The target is a bacterial response regulator: MADFTGKSILLVDDDVDLLTGLVFQLKRLGFDTVTAETQRDGERLIDETTPDIAVFDLMLEHLDAGFTLCHRMKRKHPGTPVILLTGVTAETGLEFDTVTADERSWVKADAMLAKPIRFEQLQREIERLL

The starting binder is an antibody Fv: VH: EVQLVESGGGLVQPGGSLRLSCAASGFSVKFADTHWVRQAPGQGLEWVAYIVPVANEISYADSVKGRFTISADTSKNTAYLQMNSLRAEDTAVYYCAREGPSTGGTYTPGTIAYWGQGTLVTVSS VL: DIQMTQSPSSLSASVGDRVTITCRASQSIGNTLAWYQQKPGKAPKLLIYSASTLQSGVPSRFSGSRSGTDFTLTISSLQPEDFATYYCQQFDTNLYTYTFGQGTKVEIK

Structure prediction before any mutation:
């Protein structure tokens, strides 16, 4: 059994239905979940908590919100893995599916997944990063 | 290839002002942690400031707060250091630098992997 | 502010010697420490980050370790190209500031 009991995960995404589904699935894996629906609340939670892993939506209040969250997380918690969820990779001008390790480091995310995602994709990345 | 080229150094009188430029290539300044680090003649390294434009994040060393302003123009892929109220102790080689691992590595904040050649600022009457 | 006390300020050594340089933080900083090498007229070069991780392309004779707030850079067998000044550097994750040690000059004996 994949078991993350005692681990916490921070999720920031303005799609409440997605968050609800992810929280349900992640709690079944043993995670304590912490969620926010805005960049501002996400930044506050980054400052106030110590998550073991984080998942950020790229597009929240504005186009660059997810990049800002990635940067802030890595600045505050340098060892915490970050997964970035993207709506459409071509719209950002970055080729997320083919991003090299150098380009990924530049963007400050350890993994990028294009929406719509399946939970098994997310789980696979979480297991790789933890 | 990541490159950082500083310019704008020179001789200036105490109380004067000078603006340094850091032209970047091989990466986007918008997403990068761009730093200024200085070294007085015969002395050690002193961190000055950094900027991360996408995050609107700026930090300064106490020694320069209120006198220096770091900024970036993402359309020109260039960072700047505006130095006002200059003092003799600001005399140094100023390096532009970028945070991050070198090639293929995991991102590790708090490291400065890419450095320019430096530009000399001399504050003397 | 976190202060980094680096020692010694200079040392003399011969090719083949084992060299150790120590950096002490004024308070706990975890593993947020890097080591740099600088040769005269050149920009610094990153050697080690996260206290003990060797940067890509850096010779394996360089190593870093931590004991509490004491950090050590070791050169196991000094080579002619290793005569340089070495700096430790710390990043404060609460203040978002960077601090360098005062440097250690490694000279030919």
């Amino acid at each position: 059994m994949a078991d993350f009991t005692g681990k916490s995960i921070l999720l920031v995404d303005d799609d409440v239905d997605l968050l609800t589904g992810l929280v349900f699935q992640l709690k079944r894996l043993g995670f304590d979940t912490v969620t926010a629906e805005t960049q501002r609340d996400g930044e506050r939670l980054i400052d106030e908590t110590t998550p073991d892993i984080a998942v950020f939506d790229l597009m929240l209040e504005h186009l660059d919100a997810g990049f800002t969250l990635c940067h802030r997380m890595k600045r505050k918690h340098p060892g915490t893995p970050v997964i970035l969820l993207t709506g459409v990779t071509a719209e950002t001008g970055l080729e997320f599916d083919t991003v090299t390790a150098d380009e990924r480091s530049w963007v400050k995310a350890d993994a990028m997944l294009a929406k719509p995602i399946r939970f098994e994709q997310l789980q696979r990345e979480i297991e790789r990063l933890l | 290839e990541v490159q950082l080229v500083e310019s704008g150094g020179g001789l200036v009188q105490p109380g004067g002002s000078l603006r340094l430029s850091c032209a970047a290539s091989g990466f986007s300044v918008k997403f990068a942690d761009t730093h200024w680090v200085r070294q007085a003649p015969g002395q050690g390294l002193e961190w000055v400031a950094y900027i991360v434009p996408v995050a609107n994040e700026i930090s300064y060393a106490d020694s320069v707060k209120g006198r220096f302003t770091i900024s970036a123009d993402t359309s020109k892929n260039t960072a700047y250091l505006q130095m006002n109220s200059l003092r003799a102790e600001d005399t140094a080689v100023y390096y532009c630098a970028r945070e991050g691992p070198s090639t293929g590595g995991t991102y590790t904040p708090g490291t400065i992997a890419y450095w320019g050649q430096g530009t000399l600022v001399t504050v003397s009457s | 502010d976190i202060q980094m006390t680096q020692s010694p300020s200079s040392l003399s050594a011969s090719v083949g010697d084992r060299v150790t340089i120590t950096c002490r933080a004024s308070q706990s900083i975890g593993n947020t420490l890097a080591w740099y090498q600088q040769k005269p007229g050149k920009a610094p070069k990153l050697l080690i980050y996260s206290a003990s991780t060797l940067q890509s392309g850096v010779p394996s004779r360089f190593s870093g370790s931590r004991s509490g707030t004491d950090f050590t850079l070791t050169i196991s067998s000094l080579q002619p190209e290793d005569f340089a000044t070495y700096y430790c550097q710390q990043f404060d994750t609460n203040l978002y500031t960077y601090t360098f040690g005062q440097g250690t000059k490694v000279e030919i004996k």

The modelled site spans target residues D64 to P78 and a second stretch around W106 and K108. Binder residues are marked HC (heavy chain) or LC (light chain) and numbered sequentially along each chain; unmarked residues are the target's. Nothing here is measured in a lab: all structures and outcomes are computed. Each candidate is compared with the parent sequence, the best design so far.

## Candidate 1

Problem: Is HC F31L+D33Y+S102D predicted to loosen the binder's hold?

Solution: Yes, and no reliable pose emerges. In the parent, HC F31 rests against F67 and W106, HC D33 forms salt bridges with R75 and K108, and HC S102 has no steady partner. Losing the ring or those bridges could be costly, but the mutations cannot be judged separately.

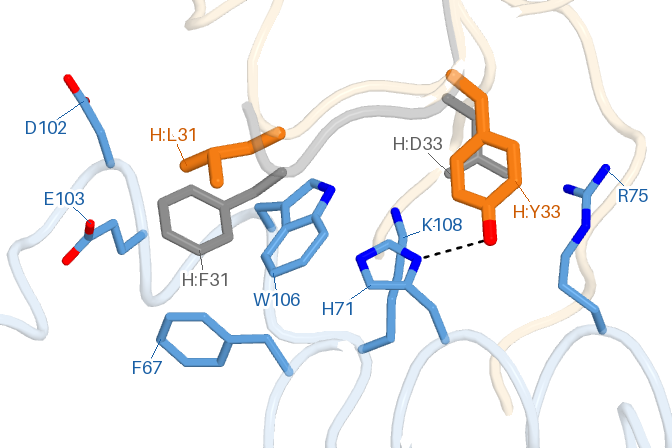
HC F31L+D33Y near R75, W106 and K108, with old side chains gray, new ones orange and target residues blue. Throughout, dashed lines are the polar contacts of just the one model drawn; a bond that most other predictions lack is treated as absent in the text.

## Candidate 2

Problem: Would HC V54P bind more weakly or more strongly than the parent sequence?

Solution: More weakly, by prediction, with no dependable pose. HC V54, in CDR-H2, lies against D64 and makes a backbone hydrogen bond to T68. Proline lacks an amide hydrogen and restricts the backbone, which may disturb this arrangement.

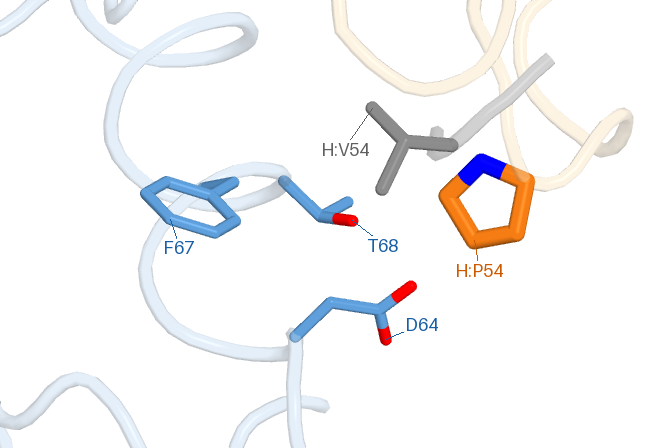
HC V54P beside D64, F67 and T68.

## Candidate 3

Problem: Is HC A55V + LC Y96F favourable or unfavourable for binding?

Solution: Favourable in the model, so both mutations carry forward. HC A55 contacts only H71, while the larger valine also reaches T68 and W106. LC F96 lies against R75 as the tyrosine did.

HC D33 gains a hydrogen bond to W106, and HC V52 and HC V54 now pack against that tryptophan. HC V54 gives up D64 and T68, and HC F31 leaves F67. Better burial of W106 may explain the gain, though neither mutation is tested alone.

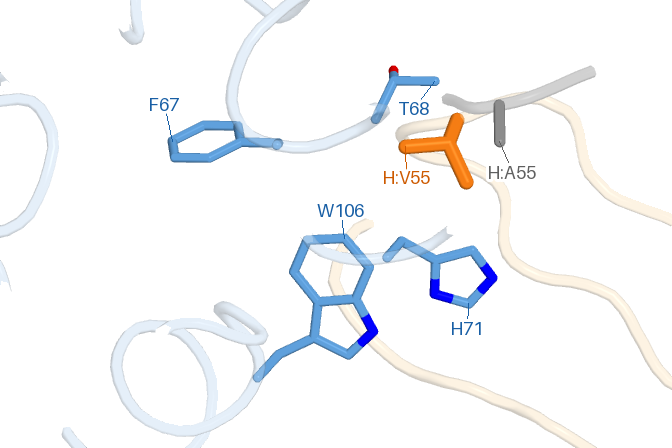
HC A55V with T68, H71 and W106.

## Candidate 4

Problem: Would ordering HC F31M give me a better binder?

Solution: Yes, a better one is predicted, and it becomes the parent sequence. In CDR-H1, methionine meets E103 and W106 just as phenylalanine did, while HC P109 loses contact with R75. These contacts do not explain the improvement.

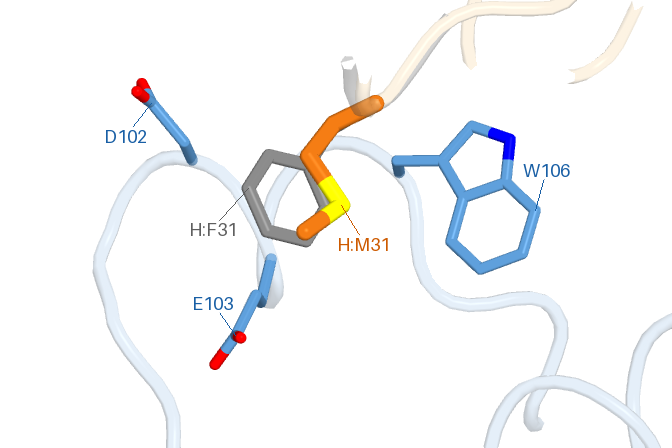
HC F31M near E103 and W106.

## Candidate 5

Problem: Does HC V52S+V54Y+P101M reduce the predicted hold?

Solution: No, the modelled hold becomes firmer, and all three carry forward. HC Y54 keeps valine's contact with W106, adds packing against D64 and F67, and hydrogen-bonds to D64. In CDR-H3, HC M101 settles against S105 and W106, where proline only grazed S105. HC S52 largely withdraws from H71 and W106.

HC D33 and HC E99 lose their salt bridges to R75, and HC E57 stops packing against H71. The added coverage around W106 plausibly outweighs these losses.

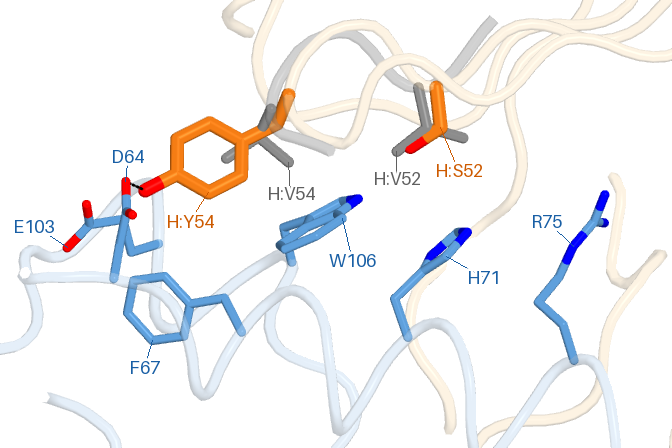
HC V52S+V54Y among D64, F67, H71 and W106.

## Candidate 6

Problem: Would LC T93L bind more weakly or more strongly?

Solution: Far more weakly, the model suggests, with no trustworthy pose. LC T93, in CDR-L3, sits against K76 and P78. Leucine is bulkier and has no hydroxyl, so it may fit this spot poorly.

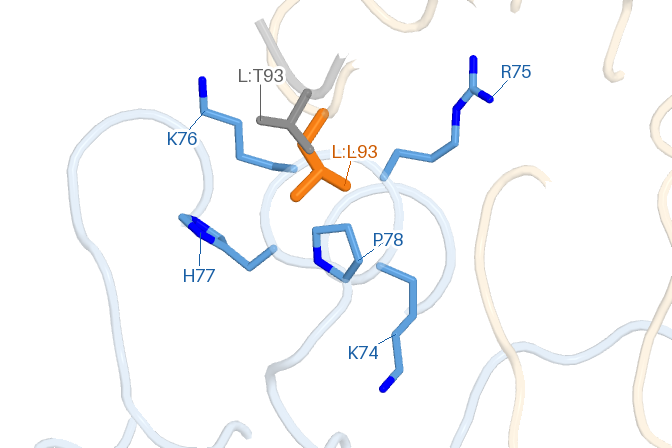
LC T93L laid onto the parent's pose, near K76 and P78.

## Candidate 7

Problem: How does HC Y50W rate, favourable or unfavourable?

Solution: Strongly unfavourable for predicted binding, with the pose left uncertain. HC Y50, in CDR-H2, packs against R75. Aromatic rings generally suit arginine, but tryptophan's wider ring system may not fit here.

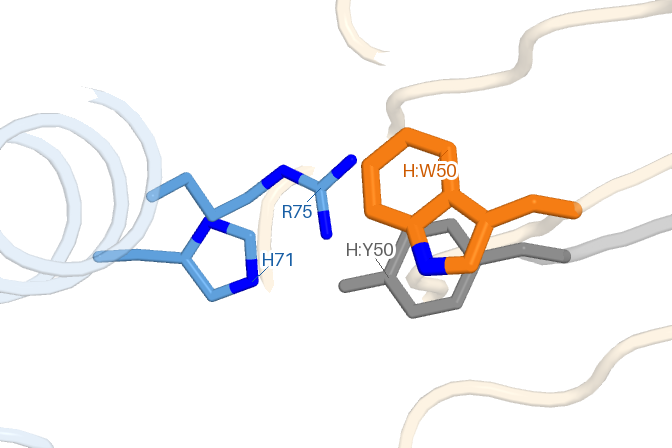
HC Y50W beside H71 and R75.

## Candidate 8

Problem: Would ordering HC Y50Q+Y107Q+P109D improve on my current binder?

Solution: No, a much worse binder is expected, and no convincing pose appears. The parent sets HC Y50 against R75, HC Y107 against K74 and K108, and HC P109 against P78. Polar replacements probably forfeit this ring packing, though their individual costs are unknown.

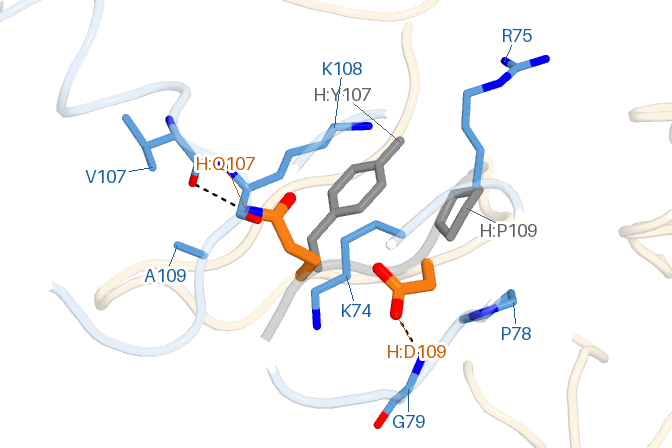
HC Y107Q+P109D near K74, P78 and K108.

## Candidate 9

Problem: May I ask whether LC F96L weakens the hold?

Solution: Yes, the predicted hold falls sharply, and the pose becomes unreliable. Both tyrosine and phenylalanine at this CDR-L3 position pack against R75. That suggests the arginine wants a flat aromatic face, which leucine cannot supply.

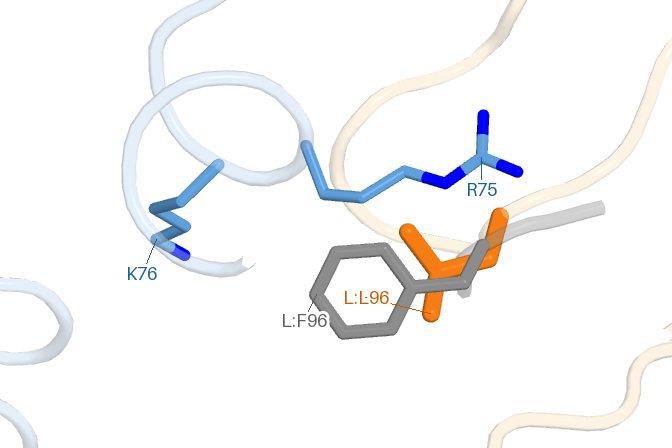
LC F96L next to R75 and K76.

## Candidate 10

Problem: Is HC Y50W + LC T93D likely to bind more weakly or more strongly?

Solution: Much more weakly, according to the prediction, with no settled pose. The mutations replace residues lying against R75 and against K76 and P78, respectively. HC Y50W is already very damaging alone, so this says little about the aspartate.

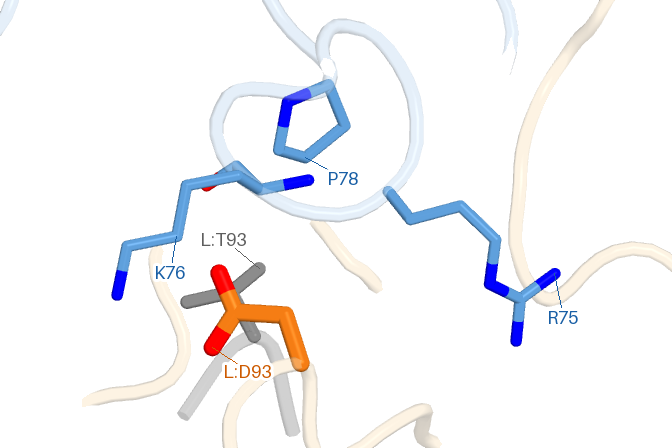
LC T93D near R75, K76 and P78.

## Candidate 11

Problem: Is HC Y50T favourable or unfavourable?

Solution: Its computed effect is very unfavourable, leaving no credible pose. Threonine is probably too short to cover R75 as tyrosine does. With tryptophan also faring badly, the position seems to need tyrosine's particular size and shape.

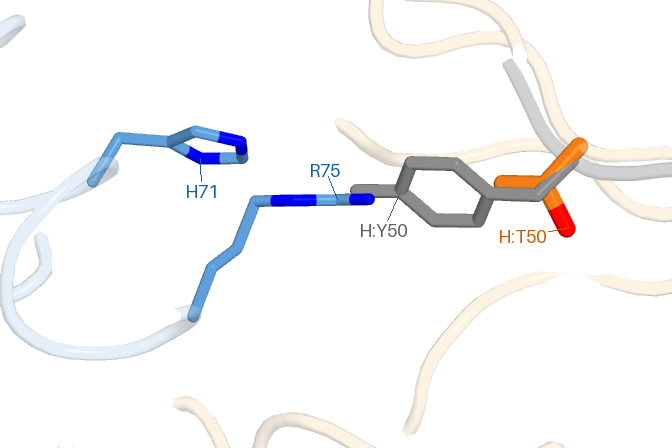
HC Y50T with H71 and R75.

## Candidate 12

Problem: Would HC M31Y be a better binder to order?

Solution: No, it is predicted to be equivalent, and methionine stays. Tyrosine keeps the W106 contact but drops E103, and HC V55 loses touch with W106. The contacts do not reveal why tyrosine matches methionine when phenylalanine falls short.

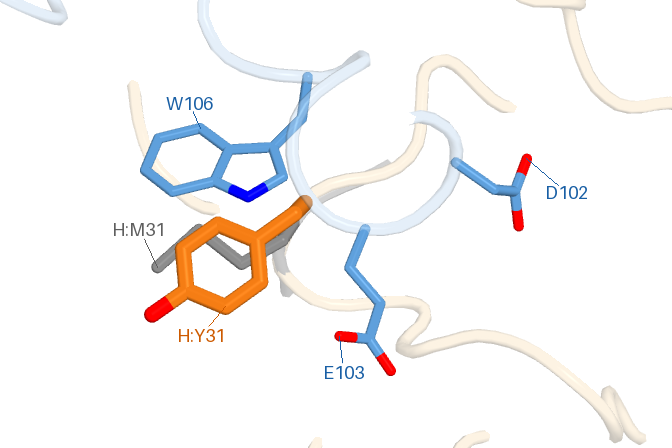
HC M31Y beside E103 and W106.

## Candidate 13

Problem: Does HC S52A+Y54S + LC F96L loosen the grip on the target?

Solution: Yes, greatly in the model, which finds no reliable pose. HC S52 only brushes the target, but the other mutations remove the rings facing D64, F67, W106 and R75. LC F96L alone causes a large drop, so the HC mutations cannot be assessed.

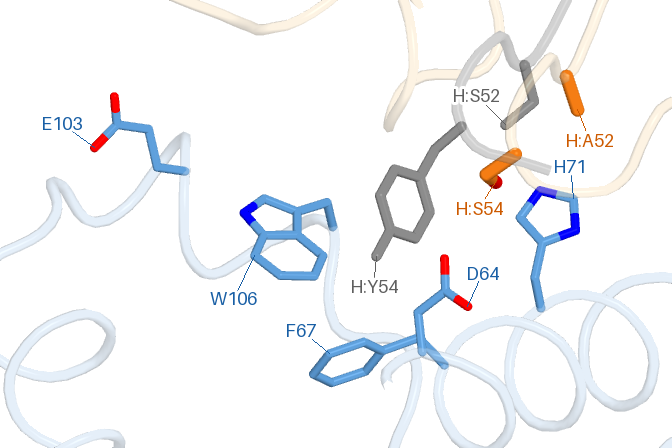
HC S52A+Y54S near D64, F67, H71 and W106.

## Candidate 14

Problem: Would HC Y54G bind more weakly or more strongly than the parent sequence?

Solution: More weakly, the prediction says. Glycine loses tyrosine's hydrogen bond to D64 and its packing against D64 and F67, and scarcely reaches W106. HC E57 also trades its H71 hydrogen bond and R75 salt bridge for simple packing against H71. This supports a real contribution from the tyrosine side chain.

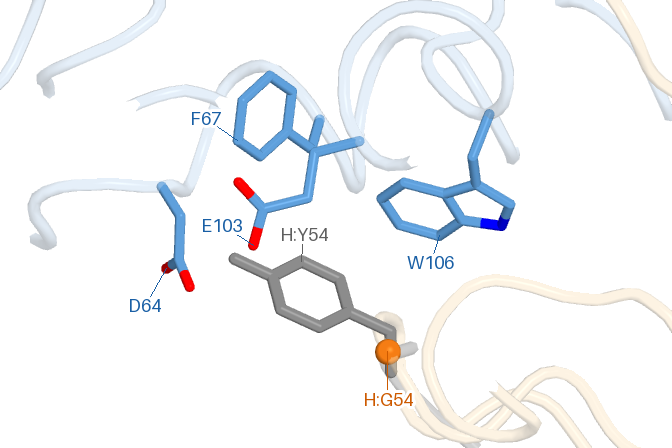
HC Y54G with D64, F67 and W106.

## Candidate 15

Problem: Is HC S28P + LC N94P favourable or unfavourable for binding?

Solution: Highly unfavourable, as modelled, and the pose shifts. HC S28 only skims D102, whereas its replacement packs against W106. LC P94 loses asparagine's hydrogen bond to K76 and finds no steady partner.

HC M31 moves from E103 to F67, HC Y54 gains T68, and HC R98 hydrogen-bonds to S105, but HC Y54 and HC V55 both leave W106. Either proline could be responsible.

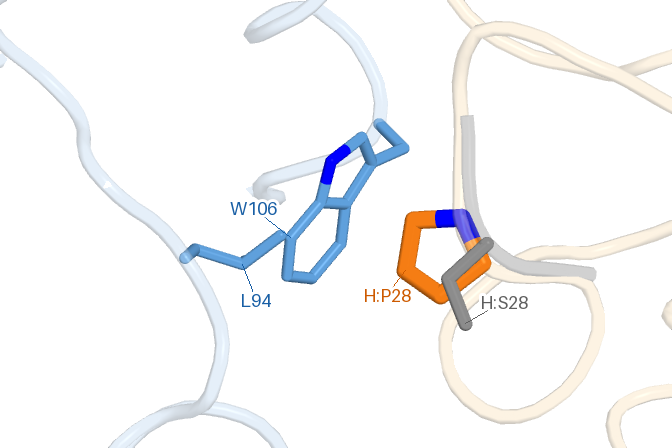
HC S28P near L94 and W106, with the old binder laid onto the new pose.

## What the target wants

The best design is candidate 5, which carries HC F31M+V52S+V54Y+A55V+P101M + LC Y96F: VH: EVQLVESGGGLVQPGGSLRLSCAASGFSVKMADTHWVRQAPGQGLEWVAYISPYVNEISYADSVKGRFTISADTSKNTAYLQMNSLRAEDTAVYYCAREGMSTGGTYTPGTIAYWGQGTLVTVSS VL: DIQMTQSPSSLSASVGDRVTITCRASQSIGNTLAWYQQKPGKAPKLLIYSASTLQSGVPSRFSGSRSGTDFTLTISSLQPEDFATYYCQQFDTNLFTYTFGQGTKVEIK

It is predicted to bind far better than the starting antibody, with a confidently modelled interface.

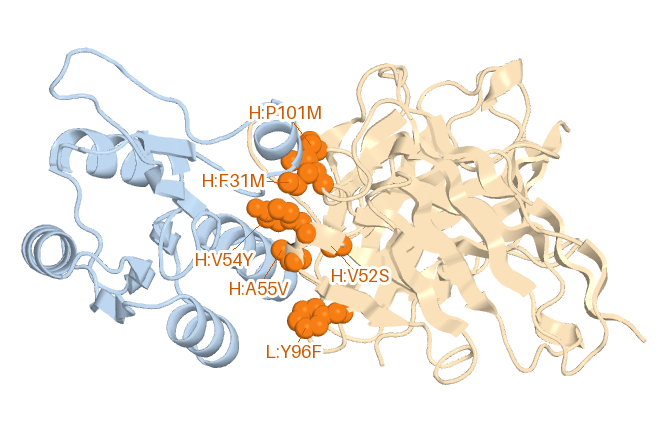
The final complex, with the target pale blue, the binder pale orange and side chains that differ from the start as orange spheres.

The predictions favor an interface built around R75 and W106. At R75, they favor aromatic packing from HC Y50, LC F91 and LC F96, alongside a salt bridge from HC E57 and a hydrogen bond from LC Y98. Around W106, they favor methionine or tyrosine at HC 31, with the largely nonpolar HC V55 and HC M101. Tyrosine at HC 54 links this patch to F67 and D64.

The best model also keeps acidic HC D33 paired with W106 and K108, the HC Y107 ring against K74 and K108, HC P109 against P78, and the small polar LC T93 and LC N94 at K76. Of these, only LC T93 is changed on its own.

The predictions argue against tryptophan or threonine at HC 50, leucine at LC 93 or LC 96, proline or glycine at HC 54, and paired prolines at HC 28 and LC 94.